Q: The target is a pyridoxamine 5'-phosphate oxidase family protein from Microbispora.

Target sequence: MLRALEPRECLCLVASGGVGRVAFTGPTGPVVLPVNYTIHRGNVVFRTRLGGSIGEGALESATTMIGFEVDHIDEARREGWSVLIQGPACPVAPDELPVPGLEPWSGGDRGLYIRIVPRHITGRRIHGF

Starting antibody Fv, numbered sequentially along each chain: VH: EVQLVESGGGLVQPGGSLRLSCAASGYNIKGYAMHWVRQAPGKGLEWIGGILPGNGKTIFSPKFKGRFTISADTSKNTAYLQMNSLRAEDTAVYYCARSILFRILGYWGQGTLVTVSS VL: DIQMTQSPSSLSASVGDRVTITCRASSSDSLLVVHWYQQKPGKAPKLLIYSTSSLLSGVPSRFSGSRSGTDFTLTISSLQPEDFATYYCQQGMPYVTFGQGTKVEIK

This is the structural model for those sequences.
Amino acid sequence: MLRALEPRECLCLVASGGVGRVAFTGPTGPVVLPVNYTIHRGNVVFRTRLGGSIGEGALESATTMIGFEVDHIDEARREGWSVLIQGPACPVAPDELPVPGLEPWSGGDRGLYIRIVPRHITGRRIHGF
Amino acid sequence: EVQLVESGGGLVQPGGSLRLSCAASGYNIKGYAMHWVRQAPGKGLEWIGGILPGNGKTIFSPKFKGRFTISADTSKNTAYLQMNSLRAEDTAVYYCARSILFRILGYWGQGTLVTVSS
Amino acid sequence: DIQMTQSPSSLSASVGDRVTITCRASSSDSLLVVHWYQQKPGKAPKLLIYSTSSLLSGVPSRFSGSRSGTDFTLTISSLQPEDFATYYCQQGMPYVTFGQGTKVEIK
Repeated sequence: MLRALEPRECLCLVASGGVGRVAFTGPTGPVVLPVNYTIHRGNVVFRTRLGGSIGEGALESATTMIGFEVDHIDEARREGWSVLIQGPACPVAPDELPVPGLEPWSGGDRGLYIRIVPRHITGRRIHGF
Repeated sequence: EVQLVESGGGLVQPGGSLRLSCAASGYNIKGYAMHWVRQAPGKGLEWIGGILPGNGKTIFSPKFKGRFTISADTSKNTAYLQMNSLRAEDTAVYYCARSILFRILGYWGQGTLVTVSS
Repeated sequence: DIQMTQSPSSLSASVGDRVTITCRASSSDSLLVVHWYQQKPGKAPKLLIYSTSSLLSGVPSRFSGSRSGTDFTLTISSLQPEDFATYYCQQGMPYVTFGQGTKVEIK
């Protein structure tokens, strides 16, 4: 049993940050990877390493939509929700605005902070699964 | 080691066509965007466009849309810039550059000179 | 489209001087980032700084980048003879645009 969520409800559910999944097209097909994320000025922000596992193909194109998904499932109560945010991605300057919940990696390279600009926001609430 | 080698530059008459190649080694071009940037003598850098070789998707500077096309042959690990209807103002050194991510251009070739002159 | 207005177009400085180069963005988006490149005569550009302030591994620590409002700044804290070059800023969304360059000449 599924109920569609309005975009504002979706944004409220994801606002605290945590772990989500980034979806994009890689060189061998679709890729889905877990990321630590936060919401900053209405955008999804997460961090990756330079040359890391997140492929460039989906993240380079100005016209390519990146998928970002967050869910919460309470198996004991047989209920939960899921949110899908789709939009383009671009880099974020970490030094200008501390990004709560996204700690810098140690070592020589500081990594890359990425924002996803929400263009399409959809979500479902799940009851009795 | 990542290396990019441009070739195909030279002297061409106005109205002519030329295809530049960017041969990549040390990585698979399917995984990273490739961009073309030019520099006229004594002038600054000017972005032409880029390609995602894994799916063939391209993006162009609005200035260059129409006369130039970008392609790639993943079996040859090579990207191409096709230039048509060349003009004197297209005289420049043409670089290919590989993005690290988000058009952060971390790797550059040596450039190839194109001279458009009668 | 985002335009980058780079200044100055050239400067002369002595070894040991602090050098500051500025790019002004036509956009006030607080999440906008800028990358910085060094180009020596006859050579391809070389990435120095990415995402406004992140120093690429192997780049000397005398180079730094920052942002204030719509102004992005490259600073060389103590100019060395090998820093004679032209410097470019670049942003990448939605299209790549470069600043027009700043030529740094050793006095």

A: All structures and outcomes here are computed, and none rests on a binding measurement.

Q: The first step is H:L101T + L:L31D + L:Y50L + L:T52L, where H: and L: mark the antibody's heavy and light chains and bare residue names belong to the target. H:L101 rests against L112, L:L31 against R115, and L:T52 grazes A93. Framework residue L:Y50 contacts L50 and hydrogen-bonds to the G111 backbone. Would you keep this variant or drop it?

A: Drop it; predicted binding suffers, and the starting design remains the baseline. The variant has no reliable modelled placement. Losing hydrophobic surface and the tyrosine's hydrogen bond may matter, but no single change can be blamed.

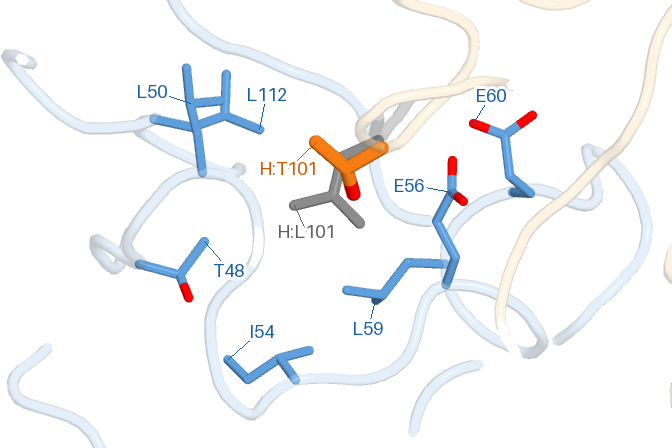
H:L101T laid onto the baseline pose near L50, L59 and L112, with the old side chain gray, the new one orange and target residues blue. Dashes in these pictures mark polar contacts in a single prediction; a bond that most other predictions lack is treated as absent in the text.

Q: H:Y32, in CDR-H1, only brushes G51. Does H:Y32R bind more tightly than the baseline?

A: Yes, far more tightly by prediction, and it becomes the baseline. The arginine hydrogen-bonds to the G52 backbone. Glycine-rich loops leave their backbone accessible, which probably suits a long, flexible hydrogen-bond donor.

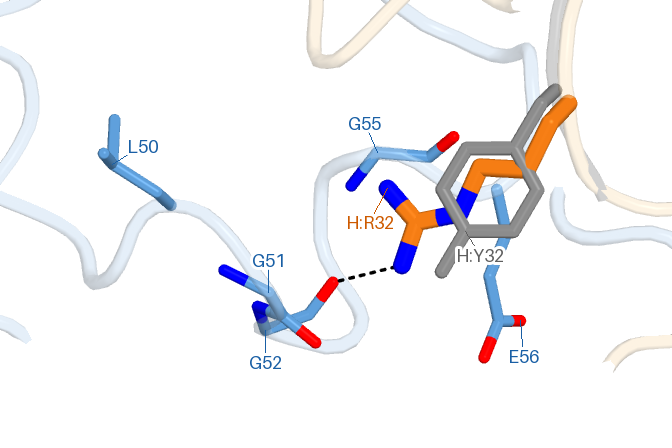
H:Y32R with target residues G51, G52 and E56.

Q: H:Y32R is now in place. L:L56, in CDR-L2, lightly touches L50. What verdict would you give L:L56N?

A: Unfavourable; computed binding goes down, so leucine stays. The asparagine merely skims R110. A hydrophobic neighbour may suit L50 better, though such faint contacts explain little.

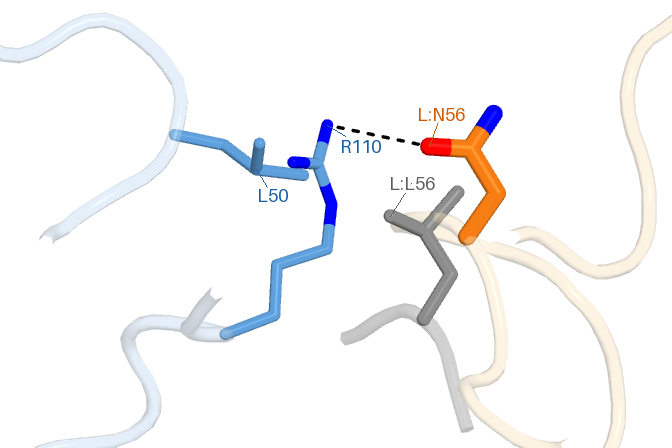
L:L56N with target residues L50 and R110.

Q: L:T52, also in CDR-L2, grazes A93. What is the expected effect of L:T52V?

A: Essentially none, and threonine is retained. Valine sits more snugly against A93, but exchanging a hydroxyl for a methyl beside so small a side chain probably buries little extra surface.

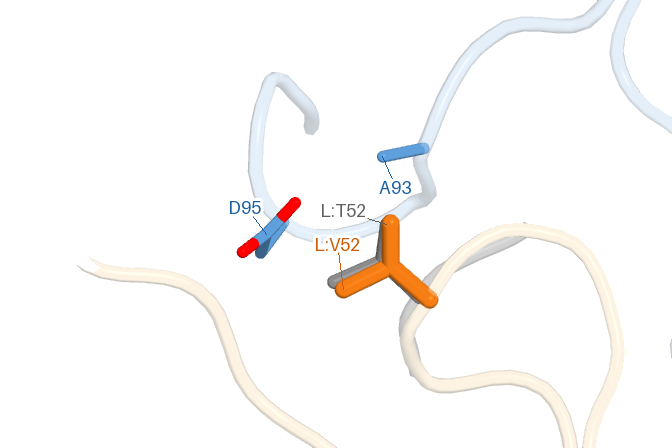
L:T52V with target residues A93 and D95.

Q: Next is H:H35L + H:F102Y + L:Y50F + L:L56I. H:H35 hydrogen-bonds to E60, while H:F102 lies against L59, A89, C90, P91, L112 and I114. L:Y50 contacts L50, G111 and L112, bonding to the G111 backbone, and L:L56 brushes L50. Keep or drop?

A: Drop it; predicted binding suffers badly, and no trustworthy pose emerges. The changes remove hydrogen-bonding groups at H:35 and L:50 and bring a hydroxyl to a hydrophobic patch. Any of these could contribute.

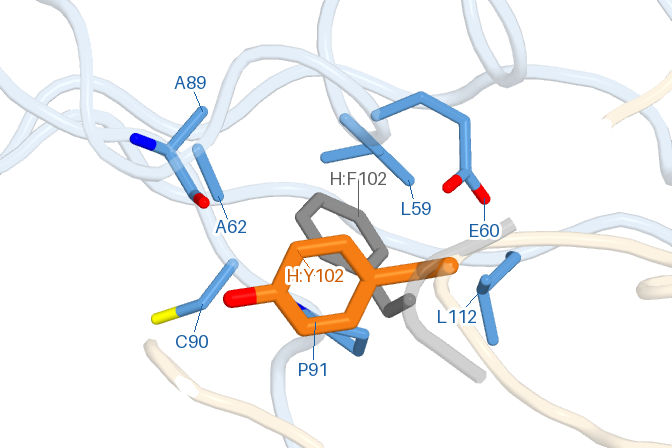
H:F102Y with target residues L59, A89, C90, P91 and L112.

Q: H:G31, in CDR-H1, skims P27, G55 and E56. Does H:G31S tighten binding?

A: No, it is predicted to bind about as tightly, so glycine stays. Serine still just reaches G55 and E56 and forms no hydrogen bond. This edge position seems to have room for a small side chain without rewarding it.

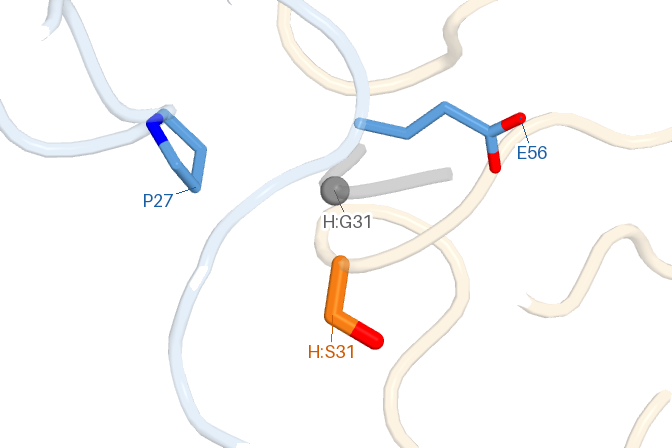
H:G31S with target residues P27 and E56.

Q: H:I104, in CDR-H3, makes only slight contact with L112. What is your verdict on H:I104F?

A: Strongly unfavourable; predicted binding falls sharply and the baseline holds. The complex cannot be modelled with confidence. The ring may crowd the interface or distort CDR-H3, but the isoleucine's light contact cannot establish the cause.

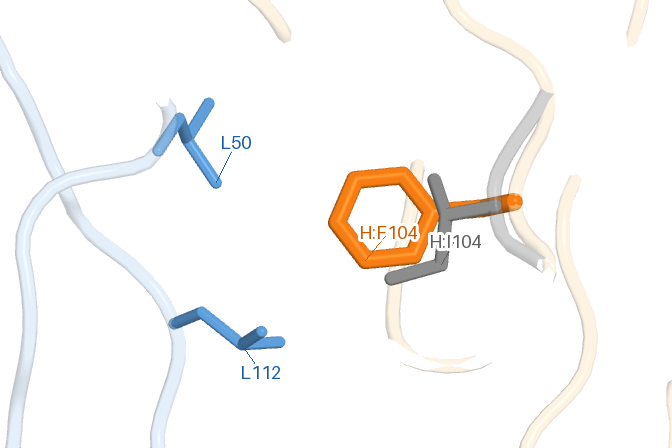
H:I104F laid onto the baseline pose near L50 and L112.

Q: L:S51, in CDR-L2, sits at the margin of P91, V92, A93, P94 and L112. What should I expect from L:S51D?

A: It is expected to diminish binding greatly, so serine stays. Again there is no dependable pose. Those neighbours are all nonpolar, and a carboxylate among them would probably lose water without finding a compensating partner.

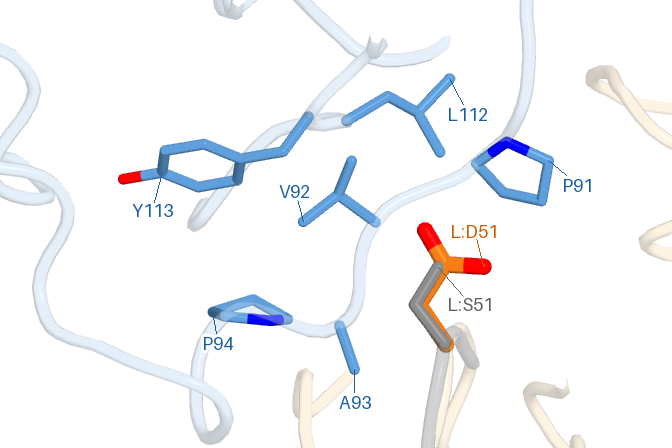
L:S51D with target residues P91 to P94 and L112.

Q: H:L101, in CDR-H3, lies against L59 and L112. Would you keep H:L101N?

A: Keep it; predicted binding improves, making this the baseline. Asparagine preserves the L112 contact and hydrogen-bonds to the backbone of G51, G52 and I54. The pose shifts: H:I59 meets L59, H:F102 trades L59 for G55, H:R103 bonds to the L59 backbone, and H:L52 leaves E60. The amide probably satisfies exposed backbone groups that leucine could only cover.

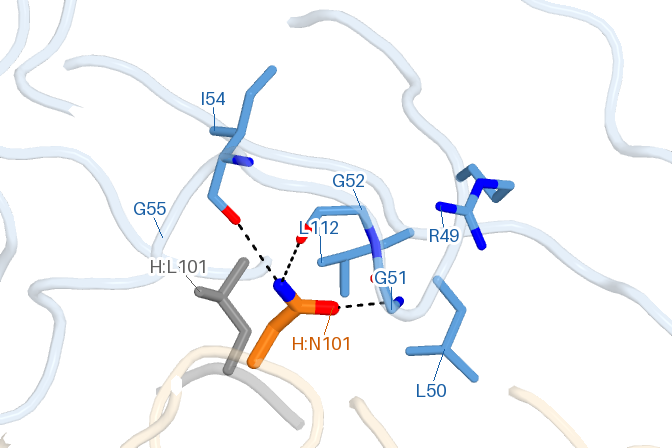
H:L101N with target residues G51, G52, I54 and L112.

Q: The baseline now carries H:Y32R + H:L101N. H:G54, in CDR-H2, has no consistent target contact. Does H:G54Y bind more tightly?

A: No, about as tightly in the prediction, and it is not carried forward. Tyrosine hydrogen-bonds to the T25 backbone and lies against G26 and P27. Those gains may be offset by losing glycine's backbone freedom; the contacts alone do not explain the tie.

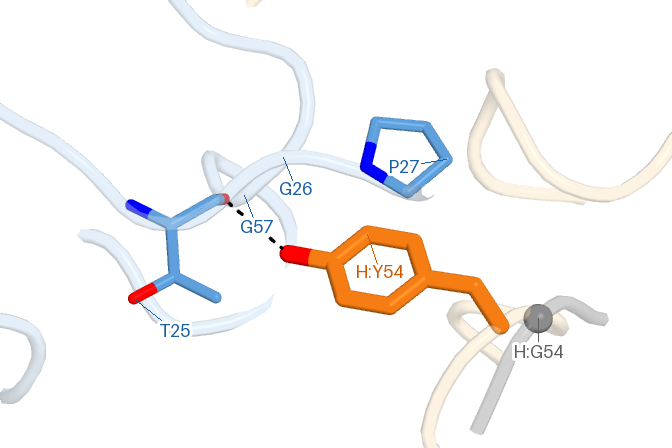
H:G54Y with target residues T25, G26 and P27.

Q: L:Y50 contacts L50, G111 and L112 and hydrogen-bonds to the G111 backbone. How would you judge L:Y50V?

A: Very unfavourable; computed binding drops steeply, so tyrosine stays. Valine retains only L50. H:I104 settles against L112 and L:L55 gains a backbone hydrogen bond to R110, while L:S53 loses its bond to D95. Valine apparently lacks the reach and the hydroxyl to bridge this surface.

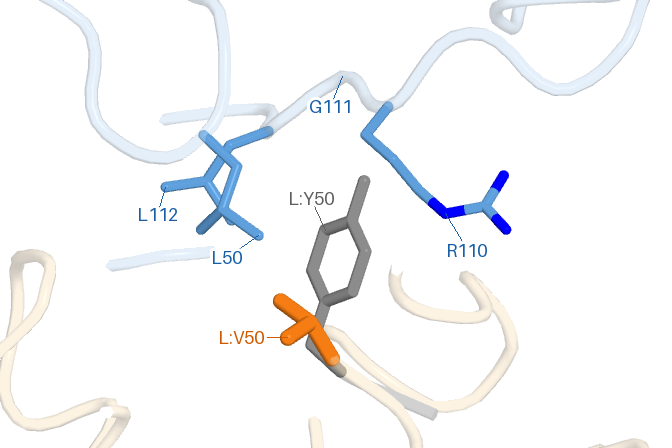
L:Y50V with target residues L50, R110, G111 and L112.

Q: Consider H:L52K + H:N101F + L:L31S + L:L56D. H:L52 rests on L59, and H:N101 bonds to the G51, G52 and I54 backbone while touching L112. L:L31 contacts R115, and L:L56 brushes L50. What is the expected effect?

A: Binding is expected to diminish greatly, and the baseline stands. H:K52 only grazes L59, E60 and T64. L:S31 hydrogen-bonds to R115, and L:D56 forms a salt bridge with R110. In a shifted pose, H:F101 lies on C90, P91, L112 and I114, while H:F102 loses G55 and L112. Giving up the asparagine's bonds plausibly outweighs the new polar contacts, though this step cannot isolate that.

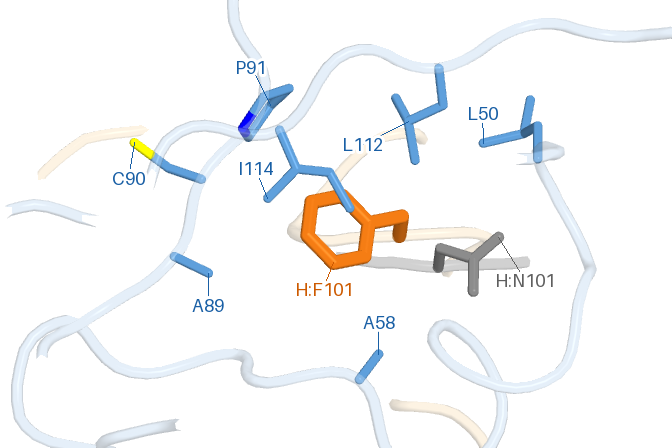
H:N101F with target residues C90, P91, L112 and I114.

Q: H:F102, in CDR-H3, nestles among G55, A58, A89, C90, P91, L112 and I114. Keep or drop H:F102Y on its own?

A: Drop it; predicted binding suffers. Tyrosine keeps A89, C90, P91 and I114 but loses the others, and L:Y50 no longer lies closely against G111. The added hydroxyl probably fits poorly in this largely nonpolar pocket and displaces the ring.

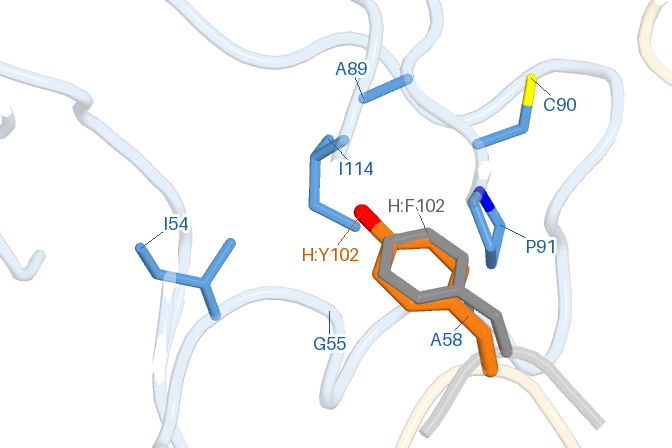
H:F102Y with target residues G55, A89, C90, P91 and I114.

Q: Take H:R32S + H:T58K + H:F102V + L:L31V. H:R32 now bonds to the G51 and G52 backbone and forms a salt bridge with E56. H:T58 grazes L59, H:F102 fills the pocket just described, and L:L31 contacts R115. Is binding tighter than the baseline's?

A: No, it is predicted to be far weaker, with no credible pose, so nothing is adopted. Serine cannot match arginine's reach or charge, and valine would leave much of the pocket empty. Both are plausible causes, but their shares are unknown.

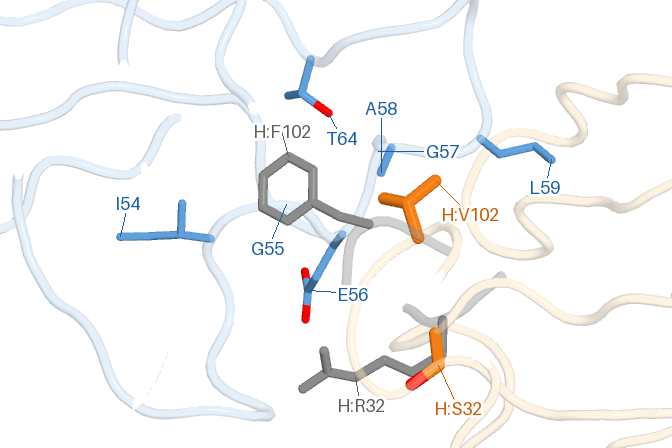
H:F102V and H:R32S laid onto the baseline pose near I54, G55, E56 and A58.

Q: Next is H:L52Q + H:R103S + L:L31G + L:V33I. H:L52 rests on L59, and H:R103 hydrogen-bonds to the L59 and S61 backbone. L:L31 contacts R115, and L:V33 covers P91, V92 and A93. Your verdict?

A: Favourable; predicted binding goes up, and the whole set joins the baseline. H:Q52 contacts G57 and L59, while L:I33 covers the same stretch as valine. H:S103 just reaches E60, and L:G31 hardly meets R115. Elsewhere, H:A33 and H:K57 close on L59 and H:F102 gains I54, although H:R32 loses its G52 bond and L:M93 leaves A62. Closer packing around L59 may explain the gain, but no individual change can take the credit.

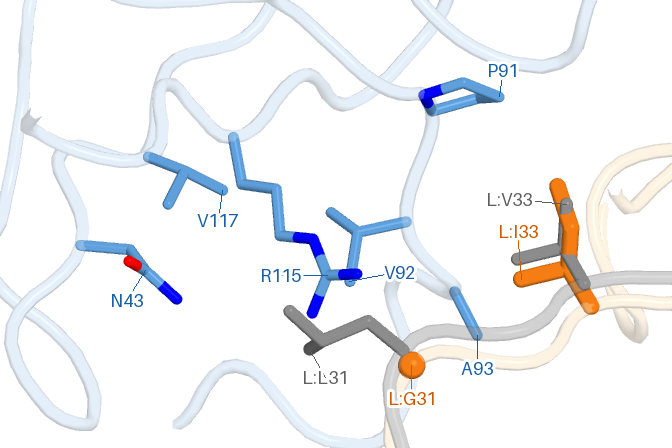
L:V33I and L:L31G with target residues P91, V92, A93 and R115.

Q: In this baseline, H:N101 still bonds to the G51, G52 and I54 backbone and touches L112. What do you expect from H:N101L, which restores the starting residue?

A: It is expected to diminish binding greatly, so asparagine stays. Leucine contacts L59 and L112, but its side chain cannot make those hydrogen bonds. The pose shifts: H:R32 loses its G51 bond and E56 salt bridge, bonding to the G55 backbone instead, H:A33 moves from L59 to E60, and L:I33 gains P94. This suggests the asparagine also holds its neighbours in position.

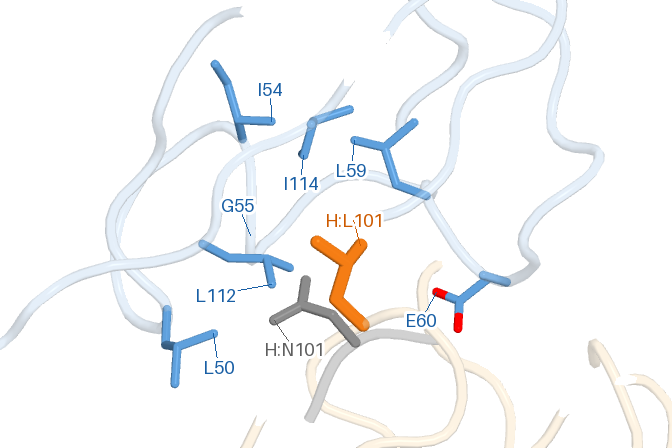
H:N101L with target residues I54, G55, L59 and L112.

Q: L:S51 still lightly touches P91 to P94 and L112. Would you keep L:S51P?

A: Drop it; predicted binding suffers. Proline skims V92, A93, P94 and L112, while L:I33 loses its packing against A93. Its rigid ring may disturb the local fit. Since aspartate also fared poorly, the site seems sensitive to shape as well as charge.

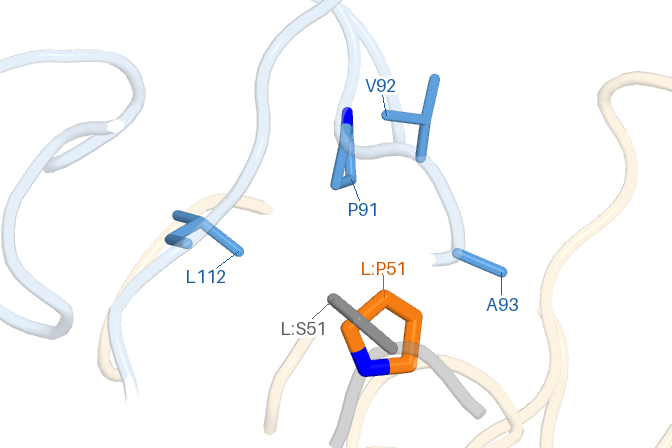
L:S51P with target residues P91, V92, A93 and L112.

Q: Which design is best overall?

A: The one carrying H:Y32R + H:L52Q + H:L101N + H:R103S + L:L31G + L:V33I. It is predicted to bind far better than the start, with a confidently modelled interface.

Its sequence: VH: EVQLVESGGGLVQPGGSLRLSCAASGYNIKGRAMHWVRQAPGKGLEWIGGIQPGNGKTIFSPKFKGRFTISADTSKNTAYLQMNSLRAEDTAVYYCARSINFSILGYWGQGTLVTVSS VL: DIQMTQSPSSLSASVGDRVTITCRASSSDSGLIVHWYQQKPGKAPKLLIYSTSSLLSGVPSRFSGSRSGTDFTLTISSLQPEDFATYYCQQGMPYVTFGQGTKVEIK

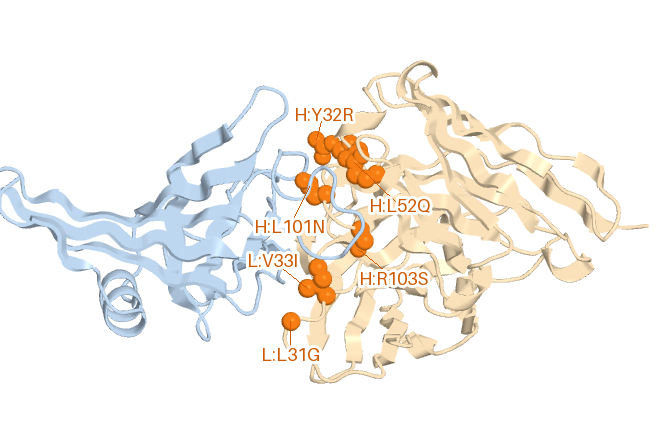
The whole final complex, with the target pale blue, the binder pale orange and side chains that differ from the start as orange spheres.

Q: What does this target want from a binder?

A: The predictions favour polar side chains facing the glycine-rich loop. Asparagine at H:101 bonds to the backbone of G51, G52 and I54, while arginine at H:32 reaches the G51 backbone and the charge of E56.

Beside that loop, they favour hydrophobic packing. Phenylalanine at H:102 fills the pocket formed by strand residues A89, C90, P91, L112 and I114. Tyrosine at L:50 spans L50 and L112 and bonds to the G111 backbone. H:I100 covers L50, L:I33 covers P91 to A93, and H:A33, H:Q52, H:K57 and H:I59 surround L59, though these were not tested singly.

They disfavour leucine at H:101, tyrosine at H:102, phenylalanine at H:104, valine at L:50, aspartate or proline at L:51, and asparagine at L:56. The substitutions tried alone at H:31, H:54 and L:52 make little predicted difference, even where they add contacts.